Engineer: Which surface does this minibinder cover? The target is a DUF1330 domain-containing protein from Gammaproteobacteria.

Target sequence: MTFYSVMAITPTDDSWVPEYMRAIKGLVDKHHGQFLARTNRHQRLEGRGEDAAVRIIVAWPSKQAALDFLNDAEYAPHLAARSRGAINHHFLIEGCVNL

Starting binder: NKLSPEIKEKALKDLRSILAGVESDDYDPFDASDPVIDIKDAARDSGLLSPEQMEELSRLVKKLVVLLNFNGEKADKIAAVKALIEFAEKN

The two are predicted to dock like this:
Amino acid sequence: MTFYSVMAITPTDDSWVPEYMRAIKGLVDKHHGQFLARTNRHQRLEGRGEDAAVRIIVAWPSKQAALDFLNDAEYAPHLAARSRGAINHHFLIEGCVNL
Amino acid sequence: NKLSPEIKEKALKDLRSILAGVESDDYDPFDASDPVIDIKDAARDSGLLSPEQMEELSRLVKKLVVLLNFNGEKADKIAAVKALIEFAEKN
């Protein structure tokens, strides 16, 4: 069952960015994720809140793949750096219609 | 204190390719970021630049990588790539 990471990221400090960019594509690939969107070209159609600097959608082959990525020890220092250096909104959602 | 010819040649080749991609809106930010960061790492590992040159290079690399991967304007991206090209040509 496909799961999706849905993220909105706004850096508050940019010192972490080069090392993060070097690592992130390979770590997502390692866990079989696929970037479906990664863009600053987004338009608010409804709702309130501040715009994000980038919006991201990653498709995962399973929930476990997404969690294994999130918990990967190699990712841990990069996740910590992003958590300190950005405003992050991050959801993992099931890729089905289930209410 | 100068970049080796090998580092300079690769840097200029990669940066000119990135500039063309930015100008045409035809590039992958992840793929573009790696060769930019490689310039800094190669220069640092060579030990050929002064601390002042390395600080300037690191600042230029960070600026471009941030612009490529977040909400950078096209004109700002072009200016940042050109600043790195100028650095590589002069050093």

Analyst: It covers a helical stretch and the neighboring strands and loops. Acidic residues on the binder's second helix face the target's Arg22 and Lys25, while its third helix and the following loop run past the target's Asp14, Met21 and Arg38 toward Val54. All structures and binding changes here are computed, with none measured at the bench. Each variant is compared with its parent, the best design so far.

Engineer: Is the Arg16Glu, Lys62Leu variant predicted to bind more strongly than the starting design?

Analyst: No, it comes out equivalent, so the parent stays. Binder position 16, in the first helix, has no lasting target contact with either residue. At 62, in the third helix, leucine gives up the salt bridge to the target's Asp14 but still rests against Asp14 and Pro18, and adds Ser15. That bridge may be dispensable.

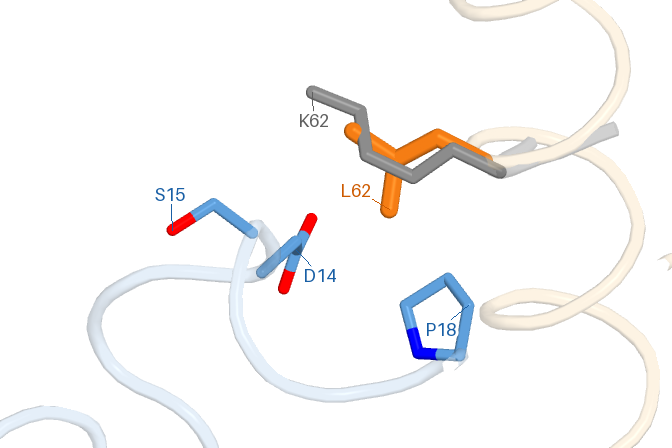
Lys62Leu beside the target's Asp14, Ser15 and Pro18, with the old side chain gray, the new one orange and target residues blue. The close-ups each come from a single predicted structure, whose polar contacts are dashed; the description keeps to bonds found in a majority of the models.

Engineer: Quick check on Phe30Met with Val66Thr: predicted gain, loss or wash?

Analyst: A gain, and this becomes the parent. In the second helix, Met30 keeps the phenylalanine's contacts with the target's Lys25, Phe35 and Arg38, and trades Ile24 for Met21. A flexible hydrophobic chain may fit there better than a rigid ring. In the third helix, Thr66 keeps the target's Asp14 but leaves Val17, while the binder's Phe70 picks up Ile9. Either substitution could be responsible.

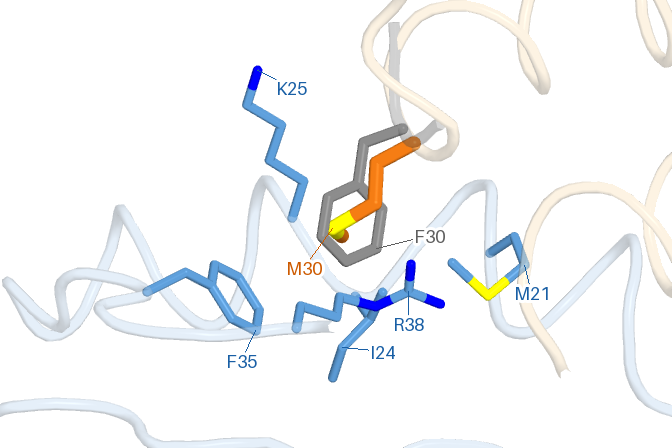
Phe30Met among the target's Met21, Ile24, Lys25, Phe35 and Arg38.

Engineer: Do Met30Gln and Asp31Gln make the modelled association less stable?

Analyst: Yes, much less stable. Gln30 retains only the target's Lys25, losing Met21, Phe35 and Arg38, and Gln31 has nothing to replace the aspartate's salt bridge to Lys25. A polar amide probably suits the hydrophobic patch poorly, though the lost charge may matter too.

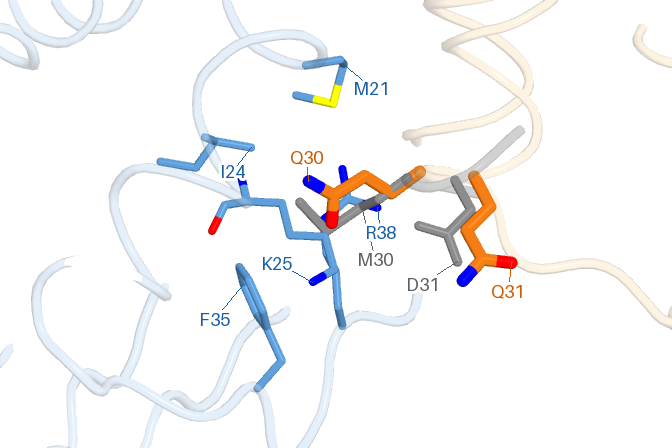
Met30Gln and Asp31Gln with the target's Met21, Lys25, Phe35 and Arg38.

Engineer: Judge Asp31Tyr alone: does predicted binding drop?

Analyst: Yes, it drops. Tyrosine lies against the target's Lys25 where aspartate forms a salt bridge. The binder's Asp34 also switches from Arg22 to Lys25, and its Met30 loses Met21. An acid seems to suit this basic neighborhood better than a bulky ring.

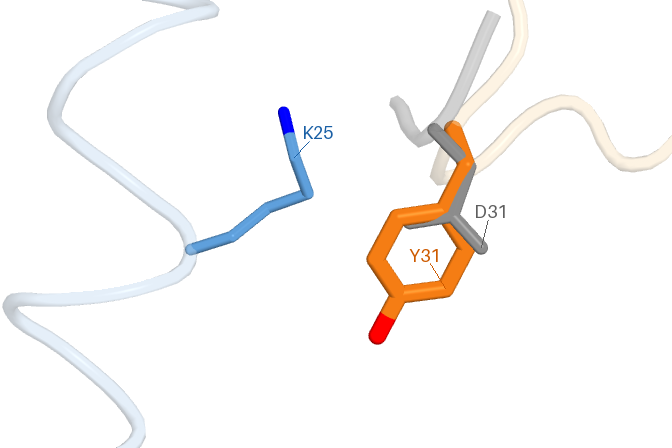
Asp31Tyr next to the target's Lys25.

Engineer: Is Asp38Ser expected to bind more strongly than the parent?

Analyst: No, more weakly. This second-helix aspartate forms a salt bridge with the target's Arg22, whereas the short, neutral serine makes no persistent contact. The binder's Asp34 loses its bridge to Arg22 as well, suggesting that the acids hold that arginine cooperatively.

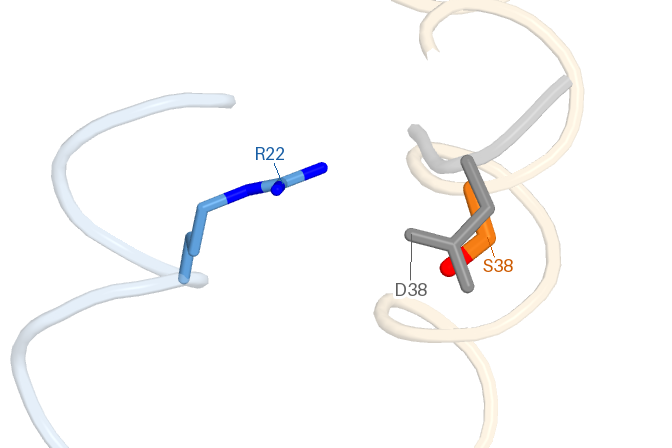
Asp38Ser near the target's Arg22.

Engineer: Lys62Glu with Asn69Met: gain, loss or wash in the prediction?

Analyst: A large loss. Glu62 replaces a salt bridge to the target's Asp14 with a like charge. In the third helix, Met69 still touches the target's Met21 but loses the asparagine's packing and hydrogen bonding with Arg38. The binder's Asp25 and Asp31 also lose their bridges to Arg41 and Lys25. Repulsion and missing hydrogen bonds are both plausible causes.

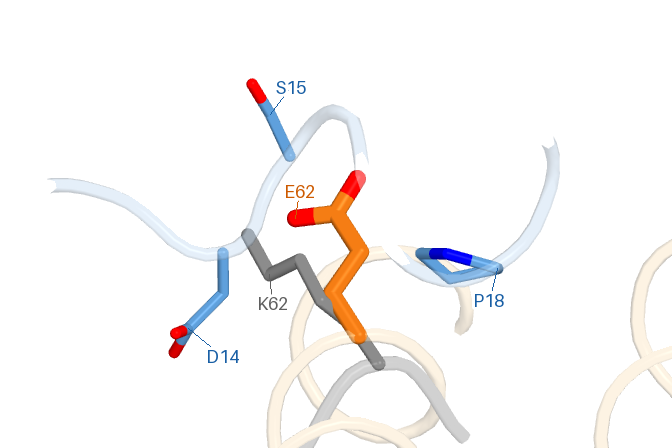
Lys62Glu beside the target's Asp14, Ser15 and Pro18.

Engineer: Is the complex predicted to be less stable with Asp31Phe and Ile37Thr?

Analyst: Yes, far less. Phe31 lies against the target's Lys25 without a salt bridge, as tyrosine does. In the second helix, the smaller, more polar Thr37 keeps Arg22 but loses the isoleucine's contact with Pro18. Reduced hydrophobic coverage may compound the lost charge, but their shares cannot be separated.

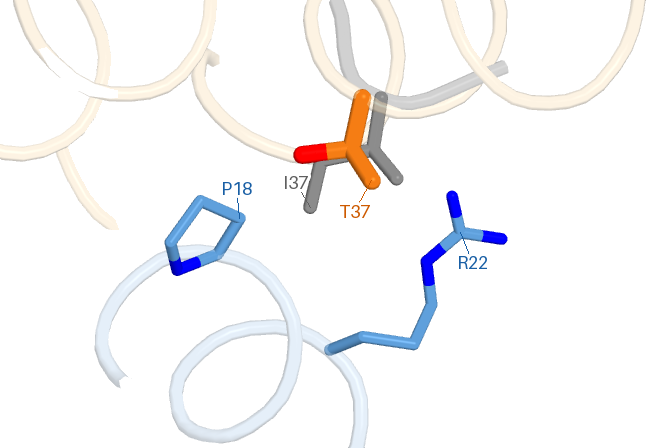
Ile37Thr with the target's Pro18 and Arg22.

Engineer: Judge Asn69Gln: does modelled binding fall?

Analyst: Yes, sharply. Glutamine keeps the target's Met21 and a hydrogen bond to Arg38, but the backbone hydrogen bond and packing with Arg38 disappear. The binder's Val65 also leaves Met21. Since the amide is the same and only one methylene is added, this site appears to depend on asparagine's exact reach.

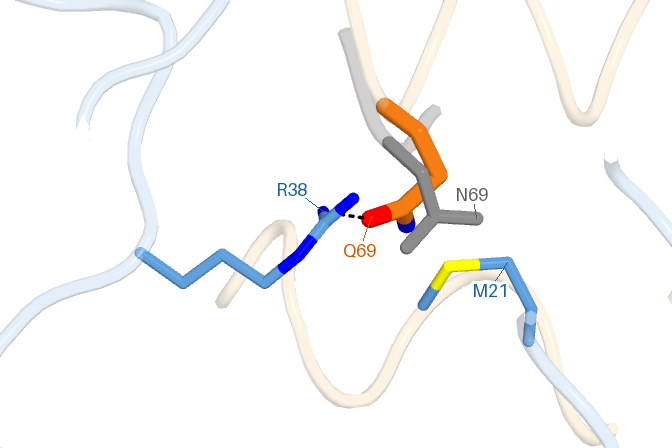
Asn69Gln with the target's Met21 and Arg38.

Engineer: Is the Asp31Arg, Phe70Tyr variant a stronger binder in the prediction?

Analyst: No, far weaker, and it has no reliable placement on the target. In the parent, Asp31 pairs with the target's Lys25, and the loop residue Phe70 nestles among Ile9, Pro11, Trp16, Val17, Ala53 and Val54. Arginine could repel the lysine, or tyrosine's hydroxyl could be unwelcome in that hydrophobic pocket. There are no dependable new contacts to decide between them.

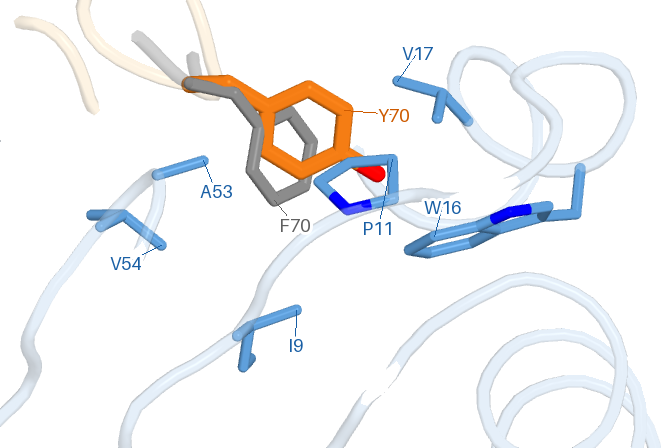
Phe70Tyr, with the variant laid onto the parent's pose, among the target's Ile9, Pro11, Trp16, Val17, Ala53 and Val54.

Engineer: What about Pro29Thr with Met30Asp: computed gain, loss or wash?

Analyst: A heavy loss. Binder position 29, in the second helix, only grazes the target's Arg38 either way. Asp30 also just brushes Arg38, abandoning methionine's packing with Met21, Lys25 and Phe35, and the binder's Asp31 loses its salt bridge. A short, charged residue likely cannot cover this patch, although removing proline could also alter the backbone.

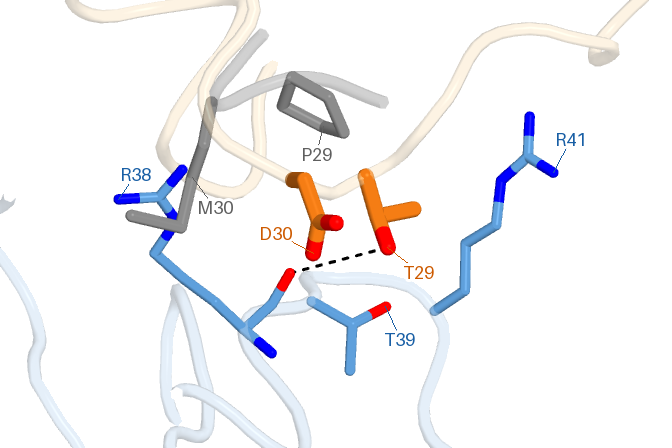
Met30Asp and Pro29Thr, with the old binder laid onto the new pose, near the target's Arg38, Thr39 and Arg41.

Engineer: Does Asp34Phe destabilize the predicted association?

Analyst: Yes, it becomes less stable. This second-helix position exchanges a salt bridge with the target's Arg22 for packing against Arg22 and Lys25, and the binder's Asp25 loses its bridge to Arg41. A ring laid against these basic side chains apparently does not make up for the charge pairing.

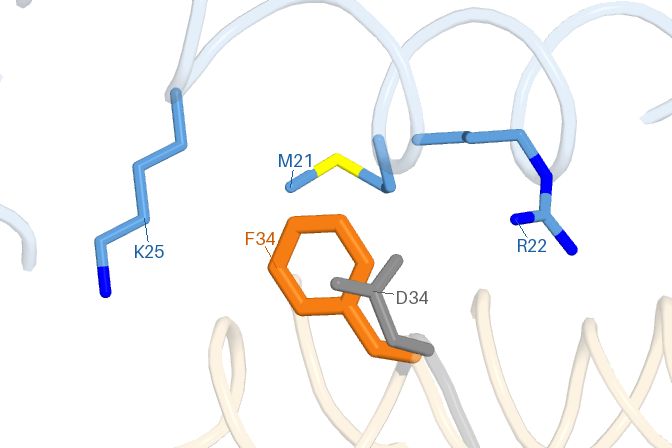
Asp34Phe with the target's Met21, Arg22 and Lys25.

Engineer: Judge Ser33Glu: is binding expected to drop?

Analyst: Yes, steeply, and the binder's position becomes uncertain. Ser33, in the second helix, makes only glancing contact with the target's Met21, which does not explain so large an effect. Perhaps there is too little room there for a longer, charged side chain.

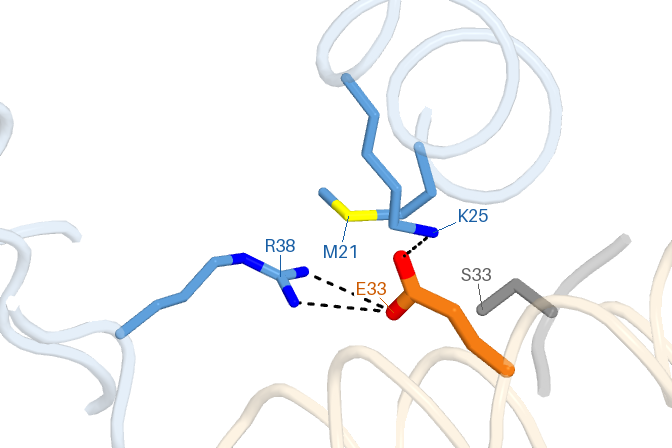
Ser33Glu near the target's Met21, Lys25 and Arg38.

Engineer: Does Asn69Ala with Phe70Val give a stronger predicted binder?

Analyst: No, a much weaker one. Ala69 keeps the target's Met21 and the backbone hydrogen bond to Arg38, but loses the side chain's hold on that arginine. Val70 touches Val54 and makes a backbone hydrogen bond with Asn40, yet no longer reaches Ile9, Pro11, Trp16, Val17 or Ala53. Both residues shrink, and backbone bonding seems unable to compensate.

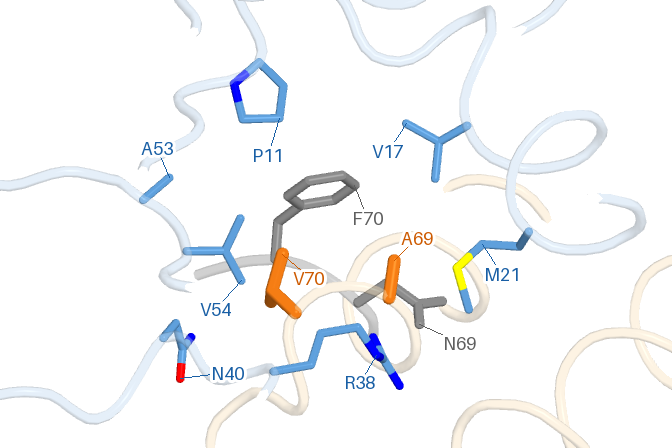
Phe70Val and Asn69Ala with the target's Pro11, Val17, Met21, Arg38, Asn40, Ala53 and Val54.

Engineer: Next, Asp38Trp with Lys62Arg: a modelled gain, loss or wash?

Analyst: A loss. Arg62 preserves the salt bridge with the target's Asp14 and adds contact with Ser15. Trp38 finds no stable partner, so its bridge to Arg22 goes. The binder's Asp34 also leaves Arg22 for Lys25, and its Lys40 comes close to Arg22, a like charge. The resemblance to Asp38Ser points toward position 38, without clearing the arginine substitution.

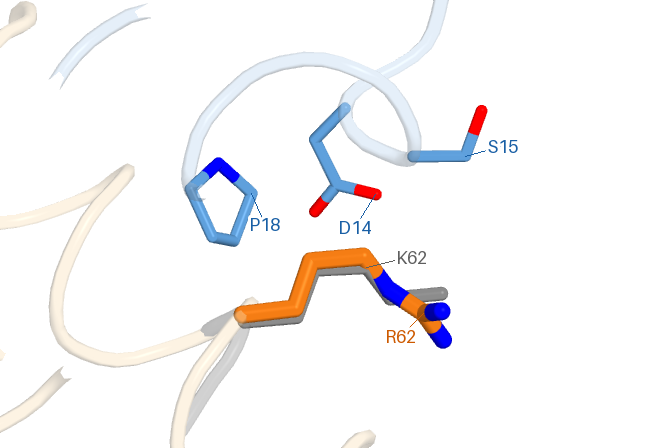
Lys62Arg beside the target's Asp14, Ser15 and Pro18.

Engineer: Do Met30Glu and Ile37Glu make the computed complex less stable?

Analyst: Yes, much less, with no trustworthy binding arrangement. The parent's Met30 covers the target's Met21 and Phe35, and its Ile37 lies on Pro18 and Arg22. Despite the basic residues nearby, placing carboxylates against nonpolar surface probably costs too much, since they must shed water. Either or both could be at fault.

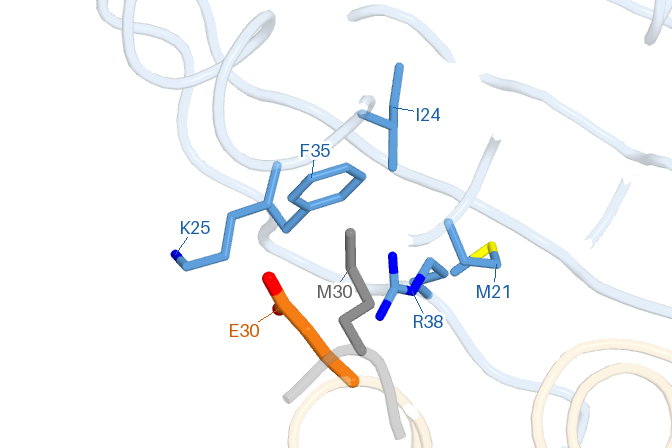
Met30Glu among the target's Met21, Ile24, Lys25, Phe35 and Arg38.

Engineer: Judge Lys62Ala: does predicted binding decline?

Analyst: No, it climbs, and this variant becomes the parent. Alanine still touches the target's Asp14 and Pro18, without the salt bridge. The binder's Val65 gains Pro18 and its Thr66 gains Val17, although its Asp25 loses the bridge to Arg41. A small, helix-favoring residue may let the third helix settle better. That would fit the bulkier leucine bringing no gain in its paired variant.

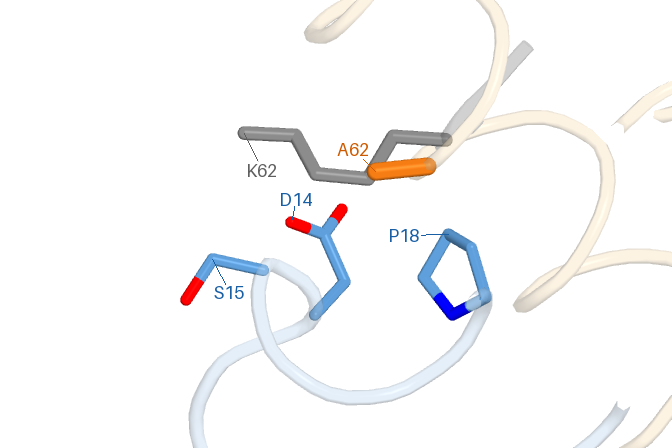
Lys62Ala beside the target's Asp14, Ser15 and Pro18.

Engineer: Is Asp34Glu with Phe70Arg predicted to be stronger than this new parent?

Analyst: No, far weaker, and no credible pose emerges. The parent's Asp34 has a salt bridge and a backbone hydrogen bond with the target's Arg22, and glutamate keeps the charge with a longer reach. Arginine at 70 brings a charge to the hydrophobic pocket that phenylalanine fills. That looks the likelier cause, though neither substitution is isolated.

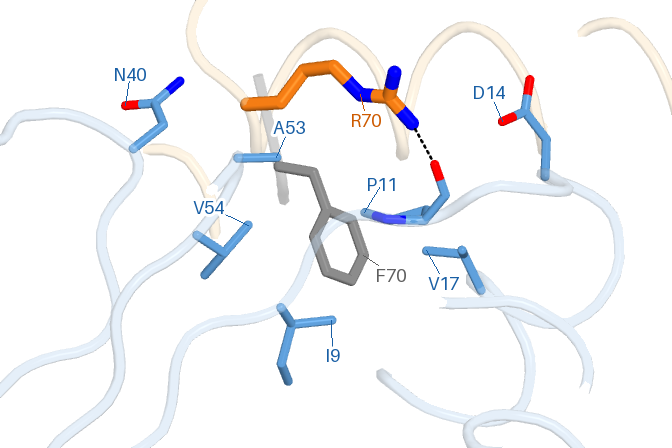
Phe70Arg with the target's Ile9, Pro11, Val17, Asn40, Ala53 and Val54.

Engineer: And Asp31Glu: is the expectation a gain, loss or wash?

Analyst: A wash, so the parent stays. Aspartate bridges to the target's Lys25, while glutamate makes no consistent contact. That particular bridge therefore seems unnecessary. Since the variants with neutral or positive residues here all fare worse, negative charge in the vicinity may be what counts.

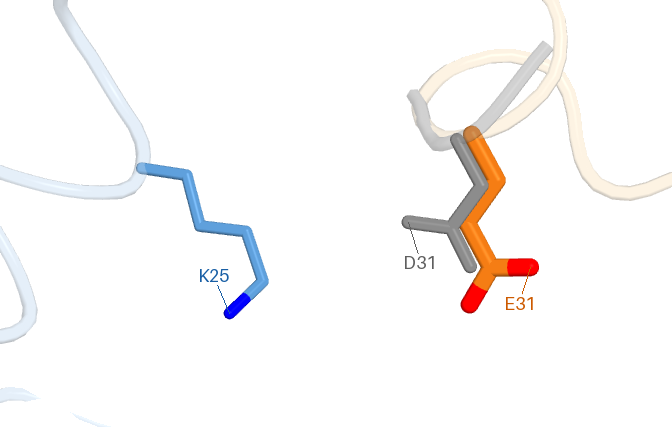
Asp31Glu next to the target's Lys25.

Engineer: Do Ala62Pro and Phe70Leu reduce the predicted stability of the association?

Analyst: Yes, greatly. Pro62 keeps alanine's contacts with the target's Asp14 and Pro18, but proline tends to distort helices. Leu70 retains Pro11, Ala53 and the backbone hydrogen bond to Asn40, while losing Ile9, Val17 and Val54. The binder's Met30, Asp31 and Val65 also lose contacts. A strained helix, an underfilled pocket or both could explain it.

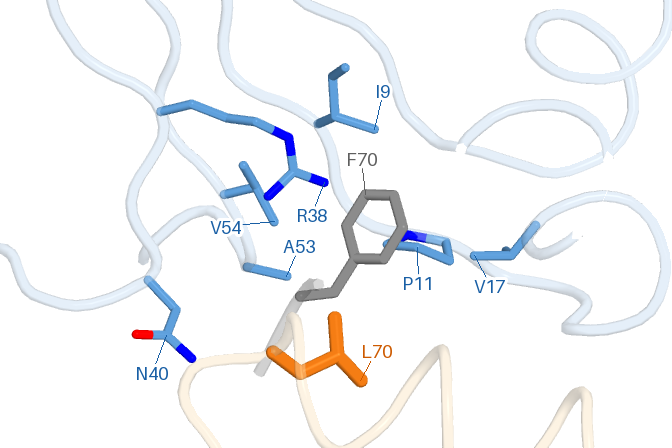
Phe70Leu with the target's Ile9, Pro11, Val17, Asn40, Ala53 and Val54.

Engineer: Which design comes out best overall?

Analyst: The one carrying Phe30Met, Lys62Ala and Val66Thr. It is predicted to bind better than the starting design, with a confidently modelled interface.

Final binder: NKLSPEIKEKALKDLRSILAGVESDDYDPMDASDPVIDIKDAARDSGLLSPEQMEELSRLVAKLVTLLNFNGEKADKIAAVKALIEFAEKN

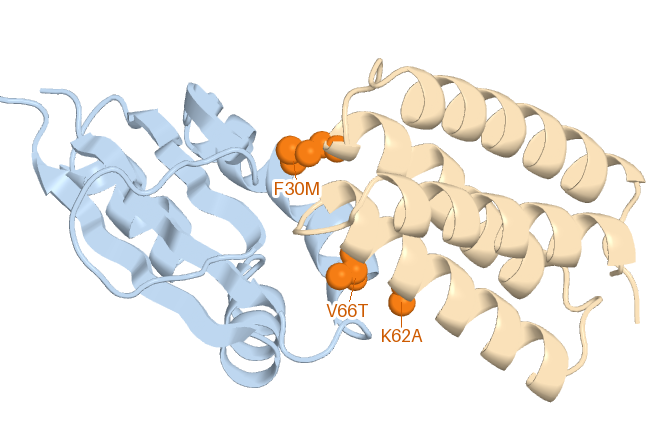
The whole final complex, with the target pale blue, the binder pale orange and side chains that differ from the start as orange spheres.

Engineer: So what does this target want from a binder?

Analyst: The predictions favor hydrophobic anchors alongside an acidic helix face. Binder Met30 covers the target's Met21 and Phe35, Ile37 lies on Pro18, and Phe70 fills the pocket around Ile9, Pro11, Val17, Ala53 and Val54. Every variant replacing these anchors fares much worse, though each also carries a second substitution. Binder Asp34, Asp38 and Asp41 surround the target's Arg22, and either acid serves at 31, near Lys25.

On the third helix, the predictions favor asparagine at 69, against the target's Arg38, and alanine at 62, with Val65 and Thr66 lining the target's helix. They argue against polar or charged replacements for the anchors, shrinking Phe70, lengthening Asn69, putting glutamate at 33, and exchanging the acids at 31, 34 or 38 for neutral side chains.